Biochemist: The target is a phage antirepressor KilAC domain-containing protein from Fusobacterium.

Target sequence: MKKQISTRVPQNFKEALRLALEQQEELENLKIDNKVKEQQILELQPKASYYDYVLQCKGIVTISIIVKDFGIKSGQELNKLLHNLGIHFNQDGAWLLYSKYADKGYTQTKTYPYFRTDETPDSRVQTYWTQKSRLFLYDFLKSKGYIPNIERKYNKEA

Starting minibinder: SKKVEIMKELEKFLEKKGKNLSEEELNKIRKILRKELGKVLDKAKKEKDSKEKSKLVEEAKAIYAVRFVVVEIFFDKREEEEEKENQ

Every structure and effect on binding here is computed, not measured.

What happens with the binder swaps S50D and E79A?

Structural biologist: Predicted affinity decreases. In helix 3, D50 gains a hydrogen bond to target N34, but A79 gives up a salt bridge to target K132. The loss may outweigh the gain, though the swaps aren't separated.

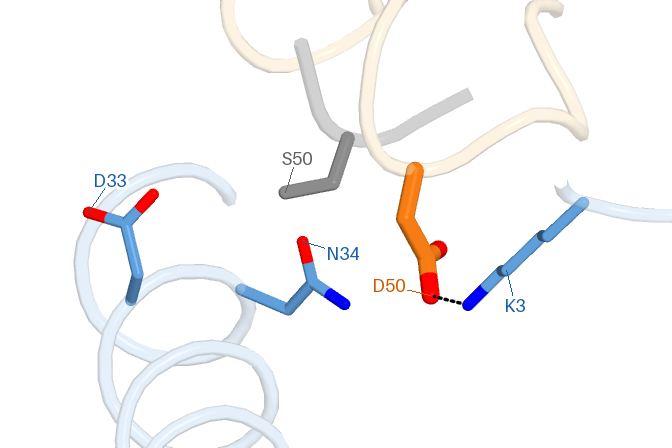
S50D near target D33 and N34, with the old side chain gray, the new one orange and target residues blue. These views use one predicted model apiece and draw its polar contacts as dashes; the discussion ignores those that don't recur across predictions.

Biochemist: And Y64T, in the same helix?

Structural biologist: The modelled interaction gets stronger, making this mutant the parent. Tyrosine lay against target L44, K47 and Y51, hydrogen-bonding to the last two; threonine keeps only L44. Lost contacts don't explain a gain, but a smaller residue may let the helix settle better.

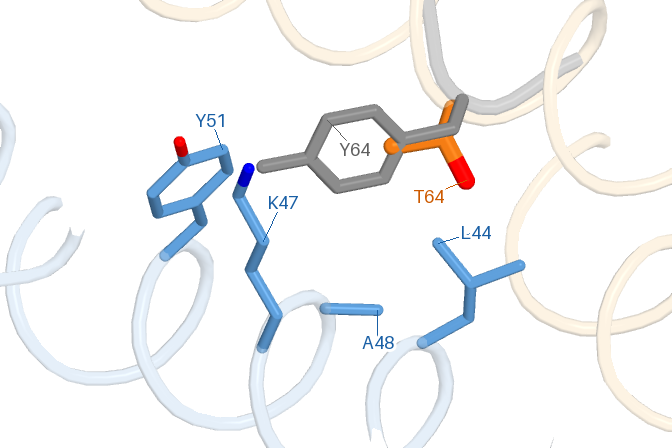
Y64T with target L44, K47 and Y51.

Biochemist: What about A44P, in helix 2?

Structural biologist: The predicted effect is strongly negative. Alanine rested on target I41, and the mutant has no reliable docking position. Proline lacks the amide hydrogen a helix needs, so it probably distorts this stretch.

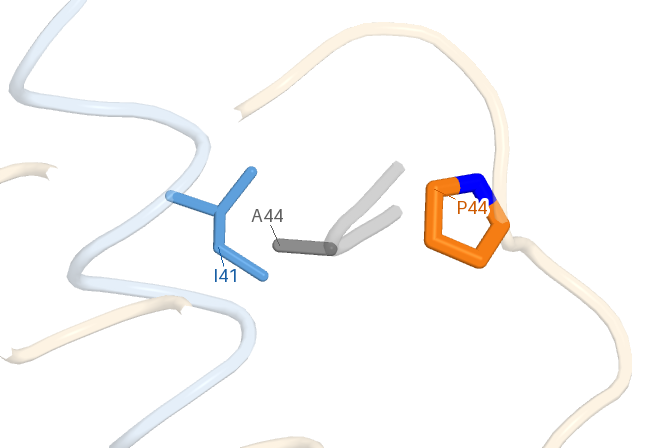
A44P overlaid on the parent's pose, beside target I41.

Biochemist: F68Y together with V71S?

Structural biologist: They are expected to enhance affinity, and both carry forward. Y68 retains phenylalanine's contact with target Y51 and also reaches L135, while residue 71 shifts from target L55 to L135. Better coverage of that hydrophobic patch may be why, but neither swap can take the credit alone.

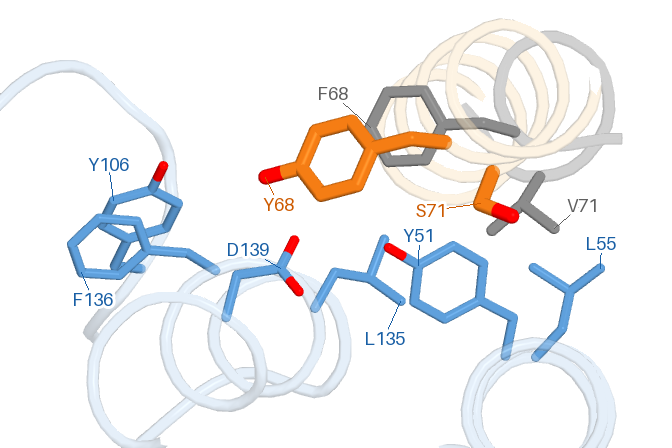
F68Y and V71S with target Y51, L55 and L135.

Biochemist: Then Y68T with S71V?

Structural biologist: That mutant is less likely to bind, by the model. T68 still meets target Y51 but loses L135, and V71 returns to L55. Binder R34 gains a hydrogen bond, while E72 leaves target K132. Again, covering L135 seems useful.

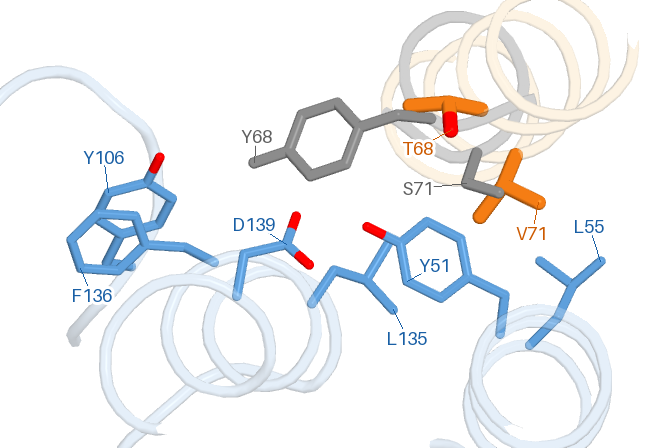
Y68T and S71V with target Y51, L55 and L135.

Biochemist: How does A60F fare, in helix 3?

Structural biologist: Predicted affinity drops sharply. Alanine only grazed target L44, and with phenylalanine the model can't place the binder with confidence. There may be no room for a ring.

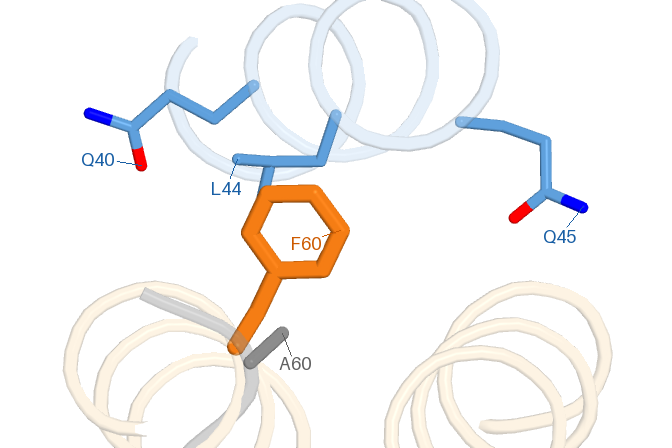
A60F overlaid on the parent's pose, near target Q40, L44 and Q45.

Biochemist: Y68F and R78Q?

Structural biologist: The modelled interaction gets weaker. F68 keeps both target Y51 and L135. Binder R78, however, hydrogen-bonded to the backbone of target L55 and C57, whereas the shorter glutamine just brushes K58. I suspect that loss, though the missing tyrosine hydroxyl could matter too.

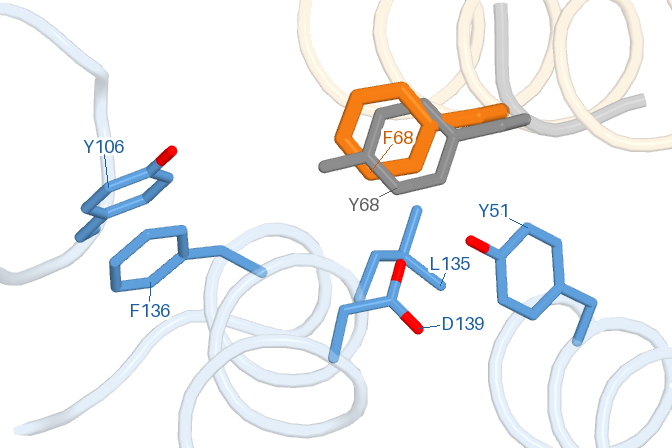
Y68F with target Y51, Y106 and L135.

Biochemist: What does A60E do?

Structural biologist: It is expected to reduce affinity greatly, leaving no dependable pose. With both an aromatic and an acidic replacement faring so badly, space beside target L44 looks like the constraint.

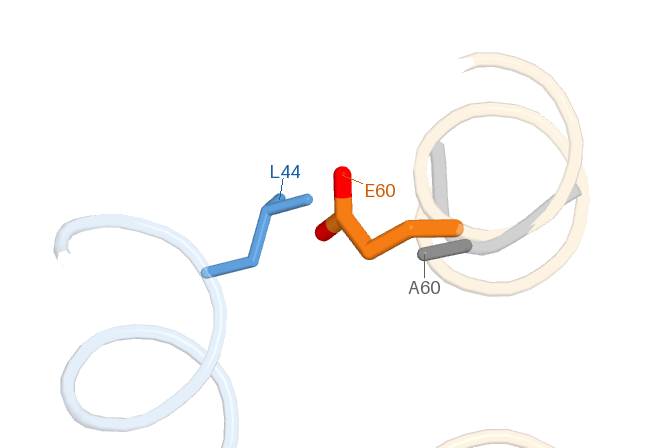
A60E overlaid on the parent's pose, beside target L44.

Biochemist: A44V with S71N?

Structural biologist: By the model, this mutant is far less likely to bind. A44 touched target I41 and S71 touched L135, but now the docking is uncertain. Branched valine might crowd I41, or asparagine might suit the hydrophobic patch poorly; either could be responsible.

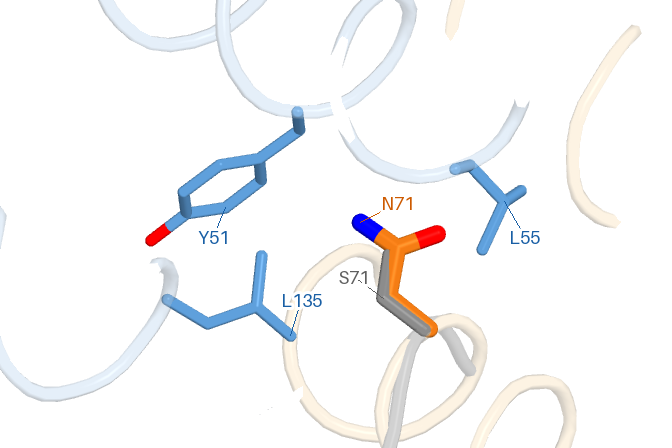
S71N overlaid on the parent's pose, with target Y51, L55 and L135.

Biochemist: And R67L, in helix 3?

Structural biologist: Predicted affinity is essentially unchanged, so the parent stays. The salt bridge to target D52 goes, and leucine only skims A48 and Y51. Binder R30 and R34 also engage D52, which may make a third arginine dispensable.

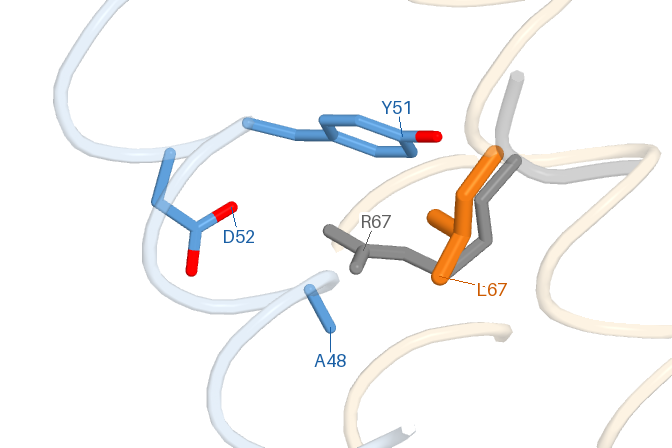
R67L with target A48, Y51 and D52.

Biochemist: L41M plus K53R?

Structural biologist: The modelled interaction gets much weaker, with no trustworthy pose. In helix 2, L41 nestled against target I41, L44 and Q45. In helix 3, K53 lay along target K37 and I41 and formed a salt bridge with E38. Both swaps are conservative, so shape may matter here, but I can't assign the blame.

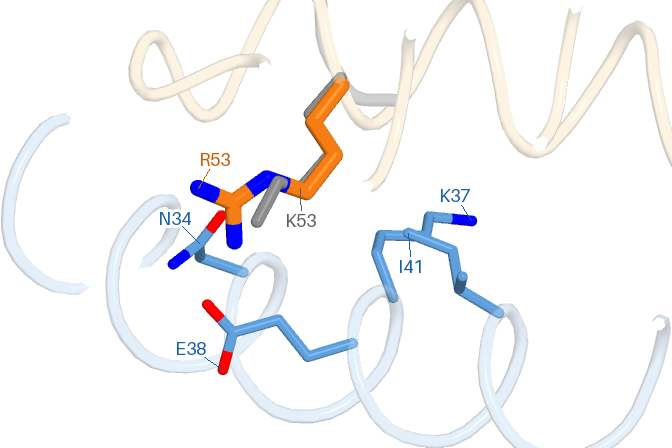
K53R overlaid on the parent's pose, with target K37, E38 and I41.

Biochemist: What about G38N and F75L?

Structural biologist: The predicted effect is positive, and this becomes the parent. In helix 2, N38 hydrogen-bonds to target Q45, where glycine had no stable contact. In helix 3, L75 loses target V54 but keeps L55, Q131, K132 and L135. Binder R34, D76 and R78 also add contacts. The new bond, a better-fitting leucine or both could be responsible.

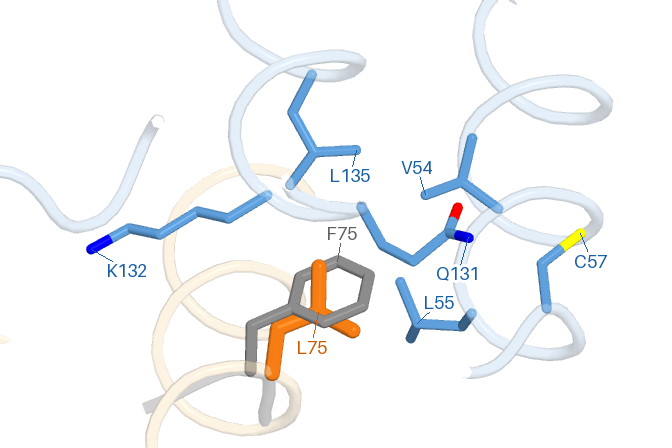
F75L with target V54, L55, Q131, K132 and L135.

Biochemist: L41N by itself?

Structural biologist: Predicted affinity decreases steeply. Asparagine still touches target I41 and Q45 but loses L44, and binder K53 slips off I41. A polar amide is probably a poor substitute for leucine between those hydrophobic side chains.

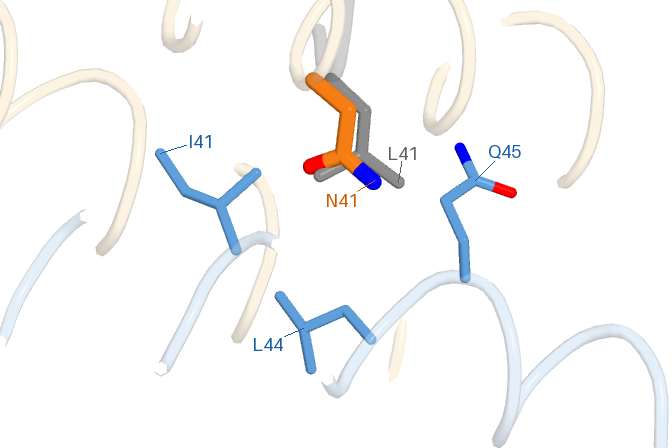
L41N with target I41, L44 and Q45.

Biochemist: R34L with E79D?

Structural biologist: The modelled interaction stays about level, and neither swap is kept. R34, in helix 2, hydrogen-bonded to target S49 and the A48 backbone and made a salt bridge with D52; leucine hardly reaches A48 or D52. Residue 79 trades a hydrogen bond to target Q108 for a glancing contact with T130. The contacts don't explain why so little changes.

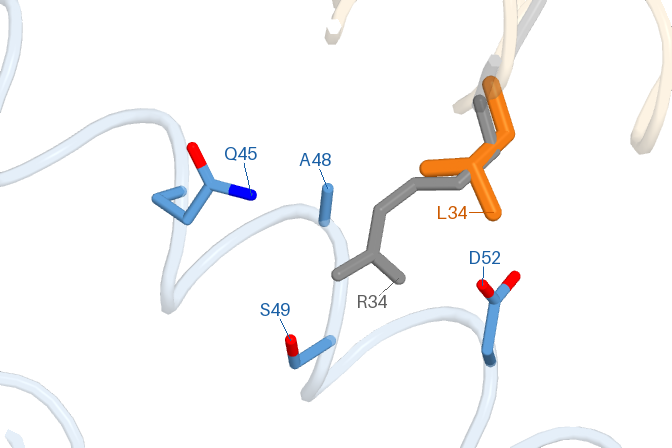
R34L with target A48, S49 and D52.

Biochemist: And L75V?

Structural biologist: That is expected to reduce affinity. Valine keeps target Q131 and K132 but loses L55 and L135, so it seems too short to reach the hydrophobic part of the site.

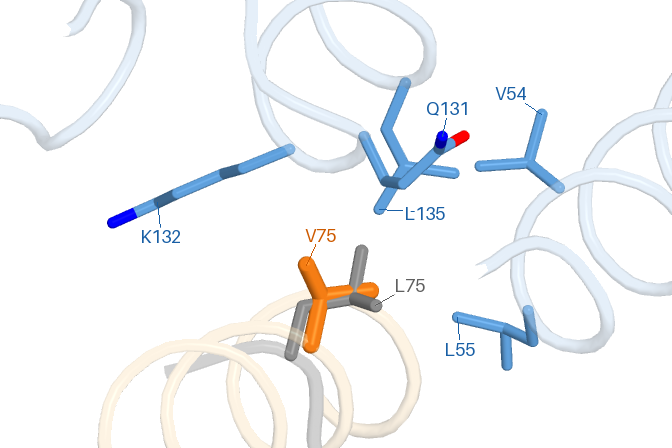
L75V with target L55, Q131, K132 and L135.

Biochemist: What does R34T do?

Structural biologist: The predicted effect is negative. Threonine loses arginine's hydrogen bonds and salt bridge, scarcely touching target D52, while binder contacts around target K37 rearrange. Leucine lost those bonds too without a net penalty, albeit alongside E79D, so threonine's weaker preference for helices may contribute.

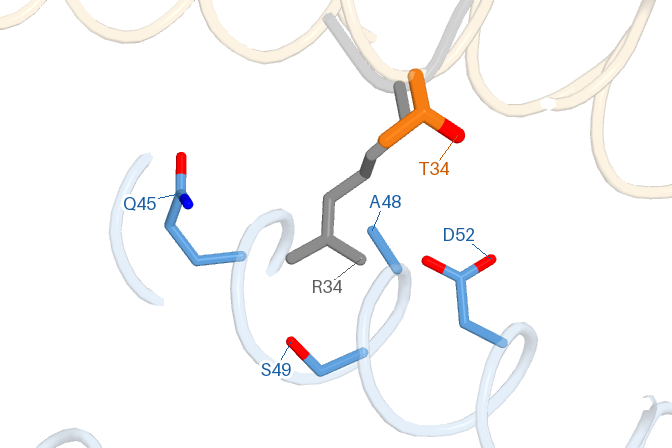
R34T with target A48, S49 and D52.

Biochemist: And R67P?

Structural biologist: Predicted affinity falls a long way. The salt bridge to target D52 disappears, proline makes only faint contact with Y51, and binder R78 leaves target K58. Since leucine was tolerated without that bridge, disruption of helix 3 is the likelier cause.

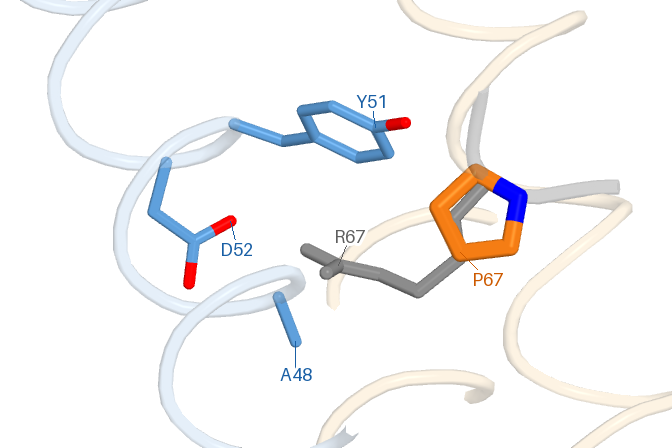
R67P with target A48, Y51 and D52.

Biochemist: Which design comes out best overall?

Structural biologist: The one carrying G38N, Y64T, F68Y, V71S and F75L. Its modelled interaction is much stronger than the starting design's, and the interface is confidently predicted.

Final sequence: SKKVEIMKELEKFLEKKGKNLSEEELNKIRKILRKELNKVLDKAKKEKDSKEKSKLVEEAKAITAVRYVVSEIFLDKREEEEEKENQ

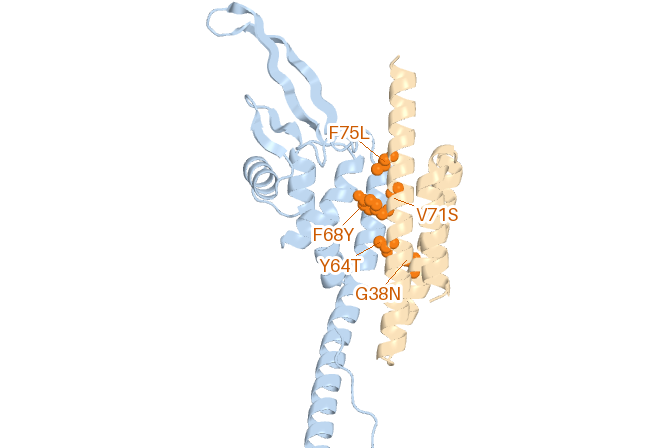
The final complex, with the target pale blue, the binder pale orange and side chains that differ from the start as orange spheres.

Biochemist: So what does this target want from a binder?

Structural biologist: The predictions favor two intact helices covering two hydrophobic patches. At target I41 and L44, they favor leucine at binder 41, small alanines at 44 and 60, and threonine over tyrosine at 64. At target Y51, L55 and L135, they favor an aromatic residue at binder 68, paired with serine at 71, and leucine's reach at 75.

Around these patches, the best model has binder N38 bonding to target Q45, K53 pairing with E38, and R78 holding the backbone of L55 and C57, though each was changed only alongside another swap. Binder arginines 34 and 67 meet target D52, yet leucine appears tolerable at either.

The predictions argue against proline at binder 44 or 67, larger residues at 60, polar asparagine at 41, and short, branched side chains such as threonine at 34 or valine at 75.